# Tuning a minibinder against a SUI1 domain-containing protein

The target is a SUI1 domain-containing protein: MTDTLVYSTETGRIKTEKPQPTRPKGDGIVRIQRQVSGRKGNGVCVITGLDLSDDELKKLATELKKRCGCGGAVKDGTIEIQGEKRDLLKDLLEQKGYRVKLAGG

The starting binder has 76 residues: PSREEVYERLYDYYDERFERLLDRLDDLSEEQIQAAWIGFYDMVDEIRDNEEASAEDVRRMMRRNYRRLVRAVLAQ

The two are predicted to dock like this:
């Protein structure tokens, strides 16, 4: 059983991760994780790992919210999208050139 | 305040109010909530893209179009 090709390092470039104490995250990997919140018990997708200014985050968030047809917010360098939209969000962000991983939930 | 500052403040204000409204309405389907948000973001994008609108125009358009959107949601 061979799952995937795991040579996700960039071809022709070598990148040193910014050192973090014992927590090397993915090298520019955007993560989408589900959290339970909201008054109706609906899930929220939290998008992390975006290295964008607040202005850029707002513009991206508005586009994602429009494409998903849902509410959401920009909070502390993350984008929150209401609803069960992890697969759609992954597709949209990958189309924009981000490397995306889904967290469990 | 500049047109851009007014737009950003009103965007945040109406986004929060619209979310609270939709949370209060327990009888909306997922499709109805989705359509409501699409309508909201289409509205704010149209106002942002109206480069000739002054700050006063932005205030007026946001208030008017938000009221129209709320009425449509409540009439579902």
């Amino acid at each position: 059983m061979t799952d995937t090709l795991v040579y996700s390092t960039e071809t022709g470039r070598i990148k040193t991760e910014k050192p973090q104490p014992t927590r090397p995250k993915g090298d520019g990997i955007v993560r989408i994780q589900r959290q339970v919140s909201g008054r109706k018990g609906n899930g929220v997708c939290v998008i992390t790992g975006l290295d964008l200014s607040d202005d850029e985050l707002k513009k991206l968030a508005t586009e994602l919210k429009k494409r998903c047809g849902c509410g959401g917010a920009v909070k502390d360098g993350t984008i929150e999208i209401q609803g069960e939209k992890r697969d759609l969000l992954k597709d949209l962000l990958e189309q924009k050139g981000y490397r995306v991983k889904l967290a469990g939930g | 305040p500049s047109r851009e500052e007014v737009y950003e403040r009103l965007y945040d204000y109406y986004d929060e109010r619209f979310e609270r409204l939709l949370d209060r309405l327990d009888d909306l389907s997922e499709e109805q909530i989705q359509a409501a948000w699409i309508g909201f973001y289409d509205m704010v994008d149209e106002i942002r893209d109206n480069e000739e609108a002054s700050a006063e125009d932005v205030r007026r358009m946001m208030r008017r179009n938000y009221r129209r959107l709320v009425r449509a949601v409540l009439a579902q």

The target site combines a helix bearing K58, T62, K65 and K66 with a glycine-rich loop, G69–C70–G71. Nearby lie the target's R39, K40 and Q82.

On binder helix 1, E8 and D12 form salt bridges with target K58, D15 pairs with K65, and Y11 hydrogen-bonds to T62 and K65. On helix 2, Q34, W37 and I38 cover the target loop, Y41 lies against K65 and K66, and D42 and D45 pair with K66.

All structures and outcomes here are computed: a predictive model, rather than an experiment, judges each variant. Each is built on and compared with the best design so far, called the template.

## 1. E19→Q and Y41→Q

What happens with E19→Q in helix 1 and Y41→Q in helix 2? The variant ranks lower. In the template, E19 hydrogen-bonds to target Q82, while Y41 hydrogen-bonds to K65 and rests against both K65 and K66. Glutamine may cover those lysine stems less well than a ring, but the model cannot place this variant reliably, and neither swap is isolated.

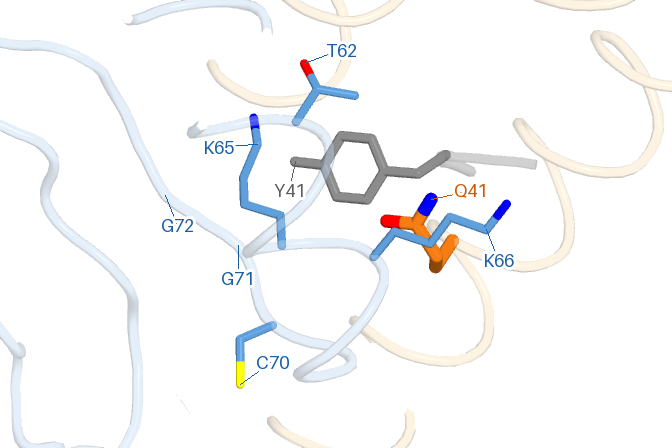
Y41→Q near target K65 and K66, with the old side chain gray, the new one orange and target residues blue. The close-ups each come from a single predicted structure, whose polar contacts are dashed; a bond that most other predictions lack is treated as absent in the text.

## 2. Q34→D

How does Q34→D in helix 2 fare? It is far less likely to bind, by the model. Q34 lies against target G69 and hydrogen-bonds to the backbone of C68. Aspartate is shorter, charged and unable to donate that bond, so it probably suits this loop poorly, though no dependable pose shows how.

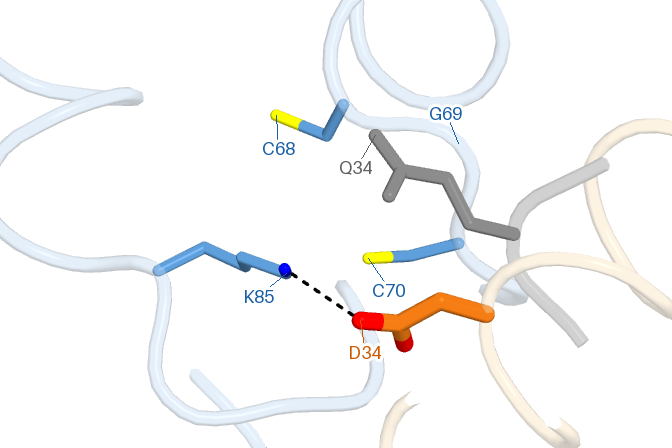
Q34→D beside target C68, G69, C70 and K85.

## 3. L22→W and Q34→Y

What about two aromatics, L22→W in helix 1 and Q34→Y? This pair ranks lower. Binder L22 only grazes target K40, whereas Q34 fits against C68 and G69. A bulky ring may fit there less well than a flexible amide, but the new pose is uncertain and the tryptophan could also contribute.

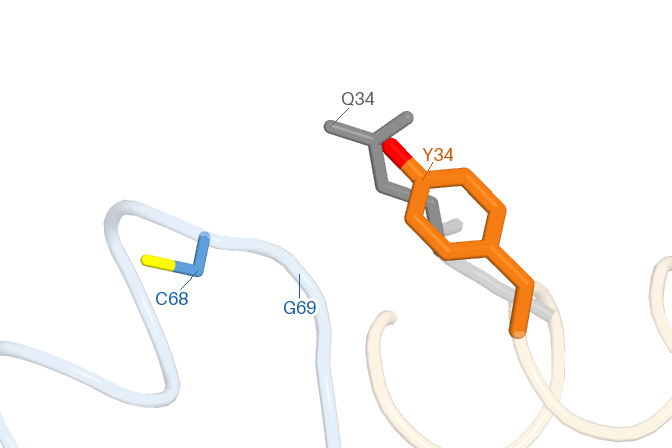
Q34→Y beside target C68 and G69.

## 4. D23→L and I38→V

Do D23→L in helix 1 and I38→V in helix 2 change the ranking? It stays about level, and the template is retained. Position 23 brushes target K40 with either side chain. Where I38 rests on target G69, the smaller valine only skims G69 and K66. Binder D12 also loses its salt bridge to K58, and Q34 its bond to C68, at little apparent net cost.

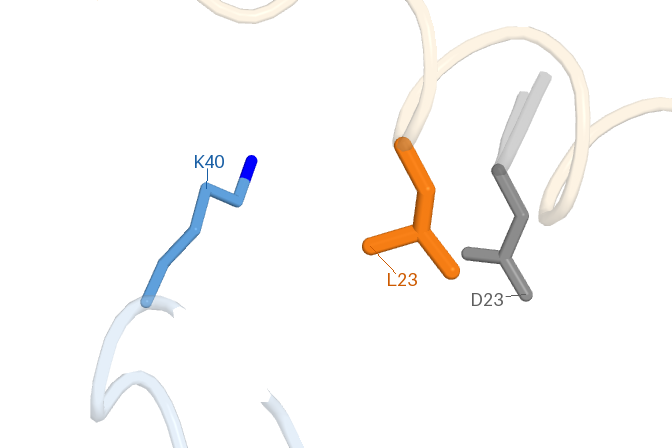
D23→L near target K40.

## 5. Q34→S and R48→Y

Where do Q34→S and R48→Y, both in helix 2, leave the design? It falls below the template. R48 has only a glancing contact with target T62, while serine may be too short to reach C68 and G69 as Q34 does. With two swaps and no reliable pose, that remains an inference.

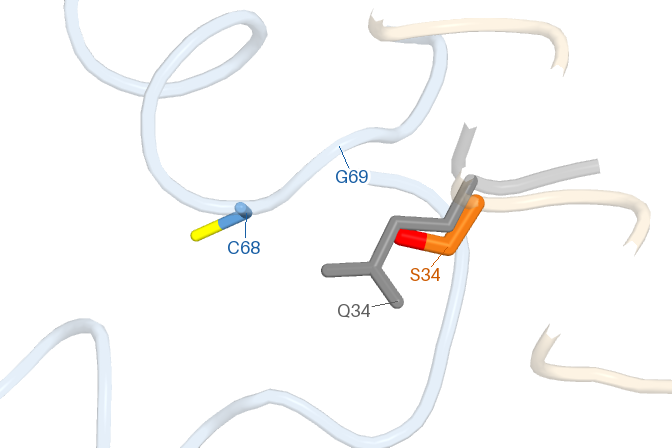
Q34→S next to target C68 and G69.

## 6. Y41→E and R48→T

What follows from Y41→E with R48→T? The model finds binding far less likely and settles on no clear pose. An acid might seem suited to target K65 and K66, but glutamate lacks the broad ring that Y41 lays against them. That loss plausibly matters more than R48's light touch on target T62.

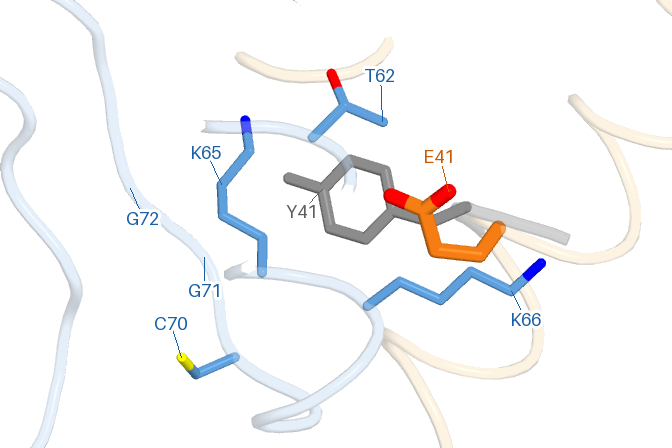
Y41→E, overlaid on the template's pose, near target T62, K65 and K66.

## 7. E19→Q and R48→D

And if E19→Q is paired with R48→D? The variant ranks far higher and becomes the template. Q19 trades the hydrogen bond to target Q82 for faint contacts with G71, G72 and Q82, while D48 has no stable partner where arginine grazed T62. Binder Y11 loses its bond to K65, I38 its packing against G69, and D42 its bridge to K66.

These contacts do not explain the gain. An acid in place of arginine may suit the lysine-rich target helix, but neither swap is tested alone.

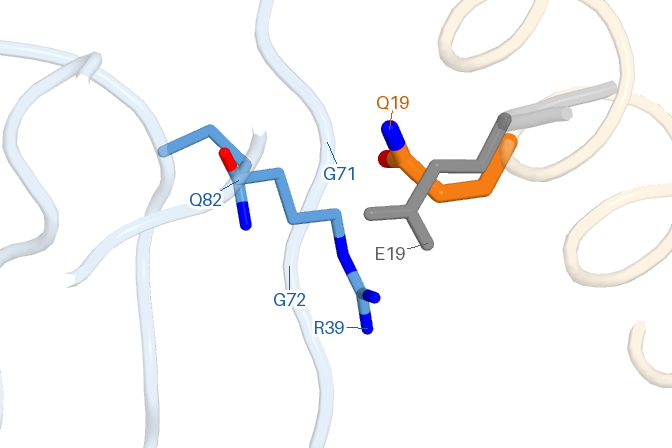
E19→Q among target R39, G71, G72 and Q82.

## 8. E8→D

Does shortening an acid in helix 1, E8→D, matter? Yes, the variant ranks lower. E8 has no consistent target contact in this template, and D8 just reaches target K58, so the contacts say little. Aspartate's weaker tendency to form helices is one possible cause.

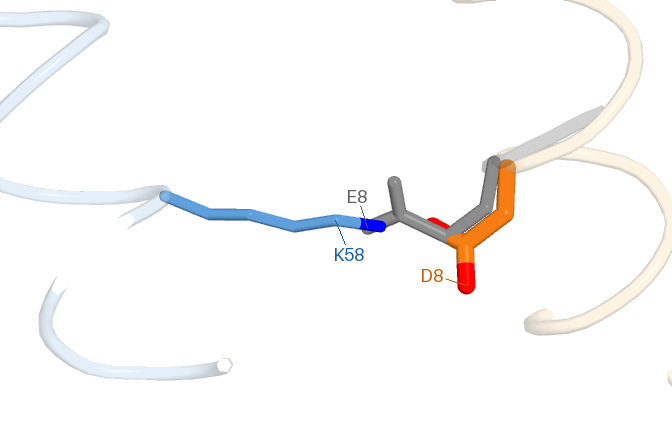
E8→D near target K58, with the old binder overlaid on the new pose.

## 9. D23→H

What does D23→H do? It makes binding less likely, by the model. In the current template, D23 lies against target R39 and forms a salt bridge with it, whereas histidine holds no lasting contact. Losing that charge pair is the likely cost. The starting design lacks this bridge, which may be why leucine is tolerated in variant 4.

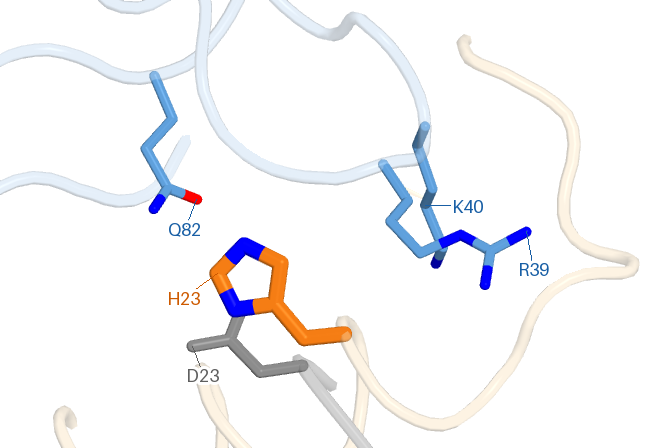
D23→H near target R39, K40 and Q82.

## 10. F18→L

How does F18→L in helix 1 compare? It ranks higher and is carried forward. Neither side chain keeps contact with the target, and binder D23 loses its packing against R39, so the interface offers no clear explanation. Leucine may subtly change how the binder's own helices fit together.

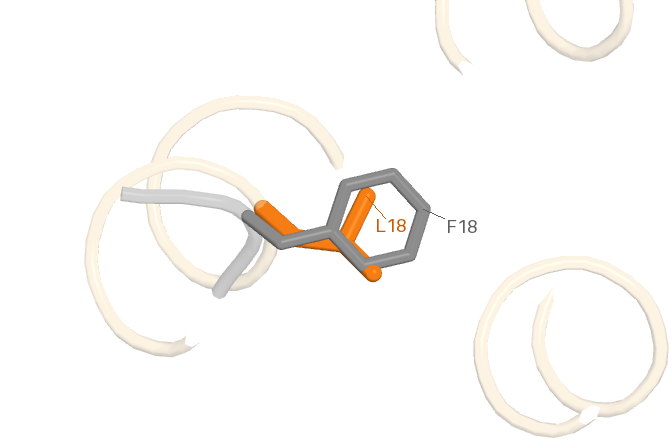
F18→L, with no target residue close enough to be drawn.

## 11. W37→L and Y41→Q

What comes of W37→L and Y41→Q in helix 2? The variant ranks far lower, with no trustworthy pose. In the template, W37 spans target G69, C70 and G71, while Y41 lies along K65 and K66 and hydrogen-bonds to the C70 backbone. Glycines leave backbone exposed for a flat ring to cover, so removing both rings probably strips away central packing.

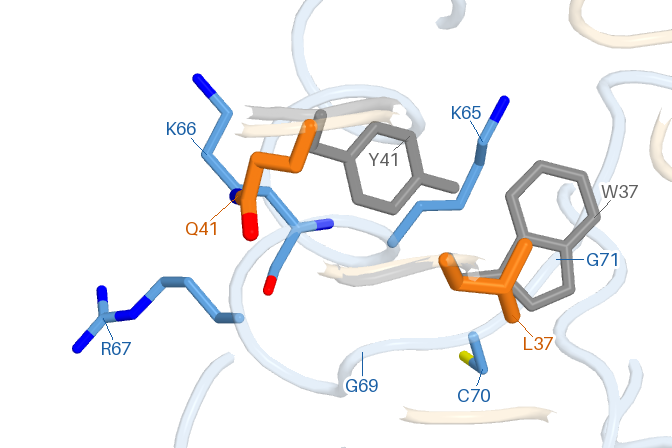
W37→L and Y41→Q, overlaid on the template's pose, near target K65, K66 and G69–G71.

## 12. Y11→A and Q34→R

How does the model judge Y11→A in helix 1 with Q34→R? It considers the pair far less likely to bind. Alanine gives up Y11's packing against target T62, and arginine loses Q34's bond to C68 and merely skims G69.

The binder shifts: its D15 gains contacts with target G71 and G72, Y41 switches its hydrogen bond from C70 to K65, and D12 loses K58. Both the missing ring and the extra positive charge near a basic surface could be responsible.

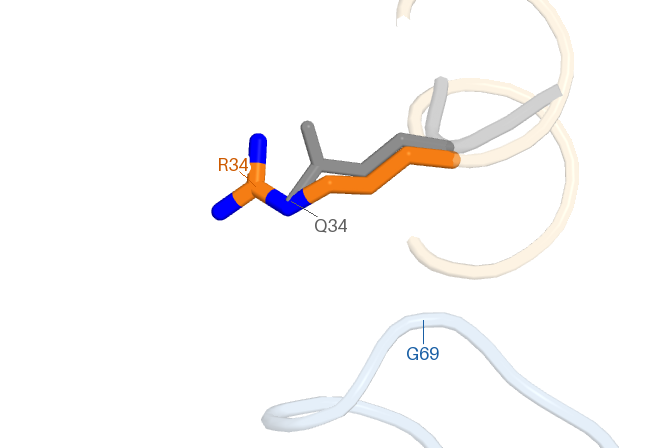
Q34→R near target G69, with the old binder overlaid on the new pose.

## 13. D45→E

What about lengthening an acid in helix 2, D45→E? The ranking is essentially unchanged, so the template stands. Glutamate keeps the salt bridge to target K66 but leans on T62 instead of K66. Binder E8 gains a bridge to K58 while nearing the like-charged target D55. Meanwhile, binder D12 loses its bridge, and Q34 and Y41 lose their bonds to the target backbone. The changes appear to cancel.

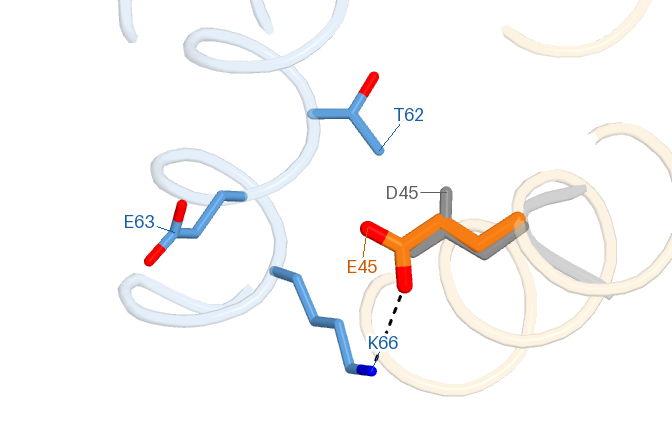
D45→E near target T62, E63 and K66, with the old binder overlaid on the new pose.

## 14. Q19→Y and W37→S

Where does Q19→Y with W37→S land? It ranks far below the template. Q19 only brushes target G71 and Q82, while W37 covers G69 through G71. Serine is probably too small to replace that surface, although the pose is unresolved and the new tyrosine may interfere too.

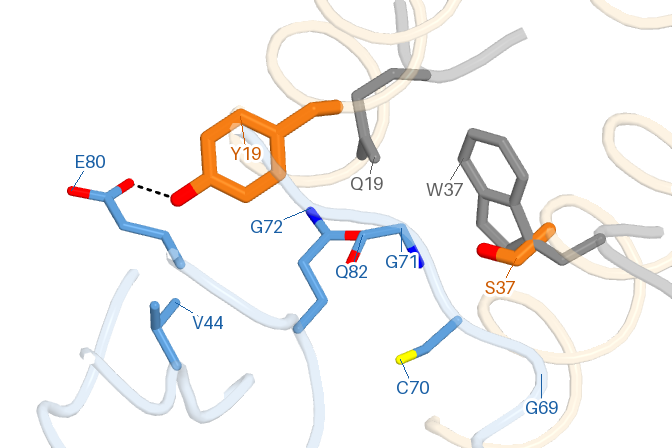
Q19→Y and W37→S around target G69–G72 and Q82.

## 15. Y11→G and D15→E

What results from Y11→G and D15→E, both in helix 1? Predicted binding becomes far less likely. E15 preserves the salt bridge to target K65, but glycine loses Y11's contact with T62, and binder Y41 loses its bond to C70. Glycine also tends to destabilize helices, making position 11 the likelier cause.

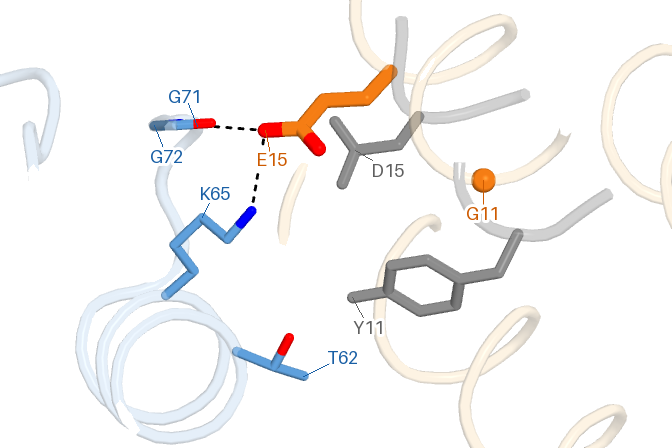
Y11→G and D15→E near target T62, K65, G71 and G72.

## 16. D15→E and D45→E

How do D15→E and D45→E behave together? They rank higher, and both are kept. Their salt bridges to target K65 and K66 persist, and E45 now lies against T62 as well as K66. Binder Y11 gains packing against K58, and E8 bridges to K58 while approaching D55. Q34 and Y41 lose their bonds to the target backbone.

Since D45→E alone leaves this template's ranking level, D15→E appears to make the difference, by itself or together with E45. The longer acids may reach their lysines more comfortably.

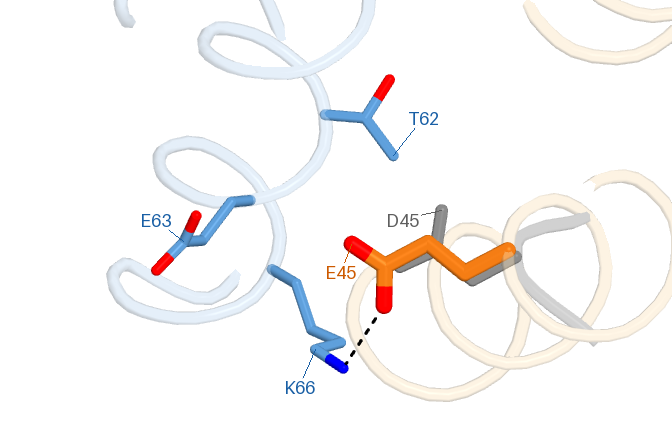
D45→E beside target T62, E63 and K66, with the old binder overlaid on the new pose.

## What this target wants

Variant 16 is the best overall. It carries D15→E, F18→L, E19→Q, D45→E and R48→D, ranks far above the start, and has a confidently predicted interface.

Its sequence is: PSREEVYERLYDYYEERLQRLLDRLDDLSEEQIQAAWIGFYDMVEEIDDNEEASAEDVRRMMRRNYRRLVRAVLAQ

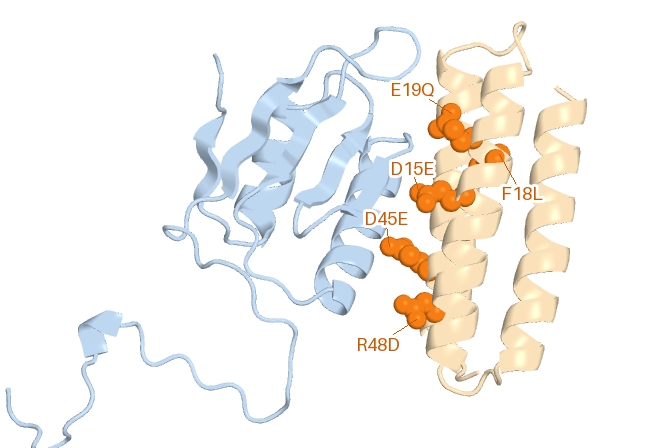
The final complex, with the target pale blue, the binder pale orange and side chains that differ from the start as orange spheres.

The predictions favor an aromatic center: binder W37 over the target's glycine-rich loop, and Y11 and Y41 against T62 and the neighboring lysines. Every variant removing one of these rings ranks lower, though each carries two swaps. Glutamine is preferred at binder position 34, perhaps for its fit against target G69, since its hydrogen bond is absent from the best design.

Around that center, the model favors binder acids facing the target's positive charges: E8 and D12 at K58, E15 at K65, D42 and E45 at K66, and D23 at R39. It also prefers binder L18, and Q19 together with D48, for reasons the contacts leave open. By these predictions, the changes to avoid are replacing the rings with smaller side chains, substituting Q34, shortening E8, and removing D23 once it pairs with target R39.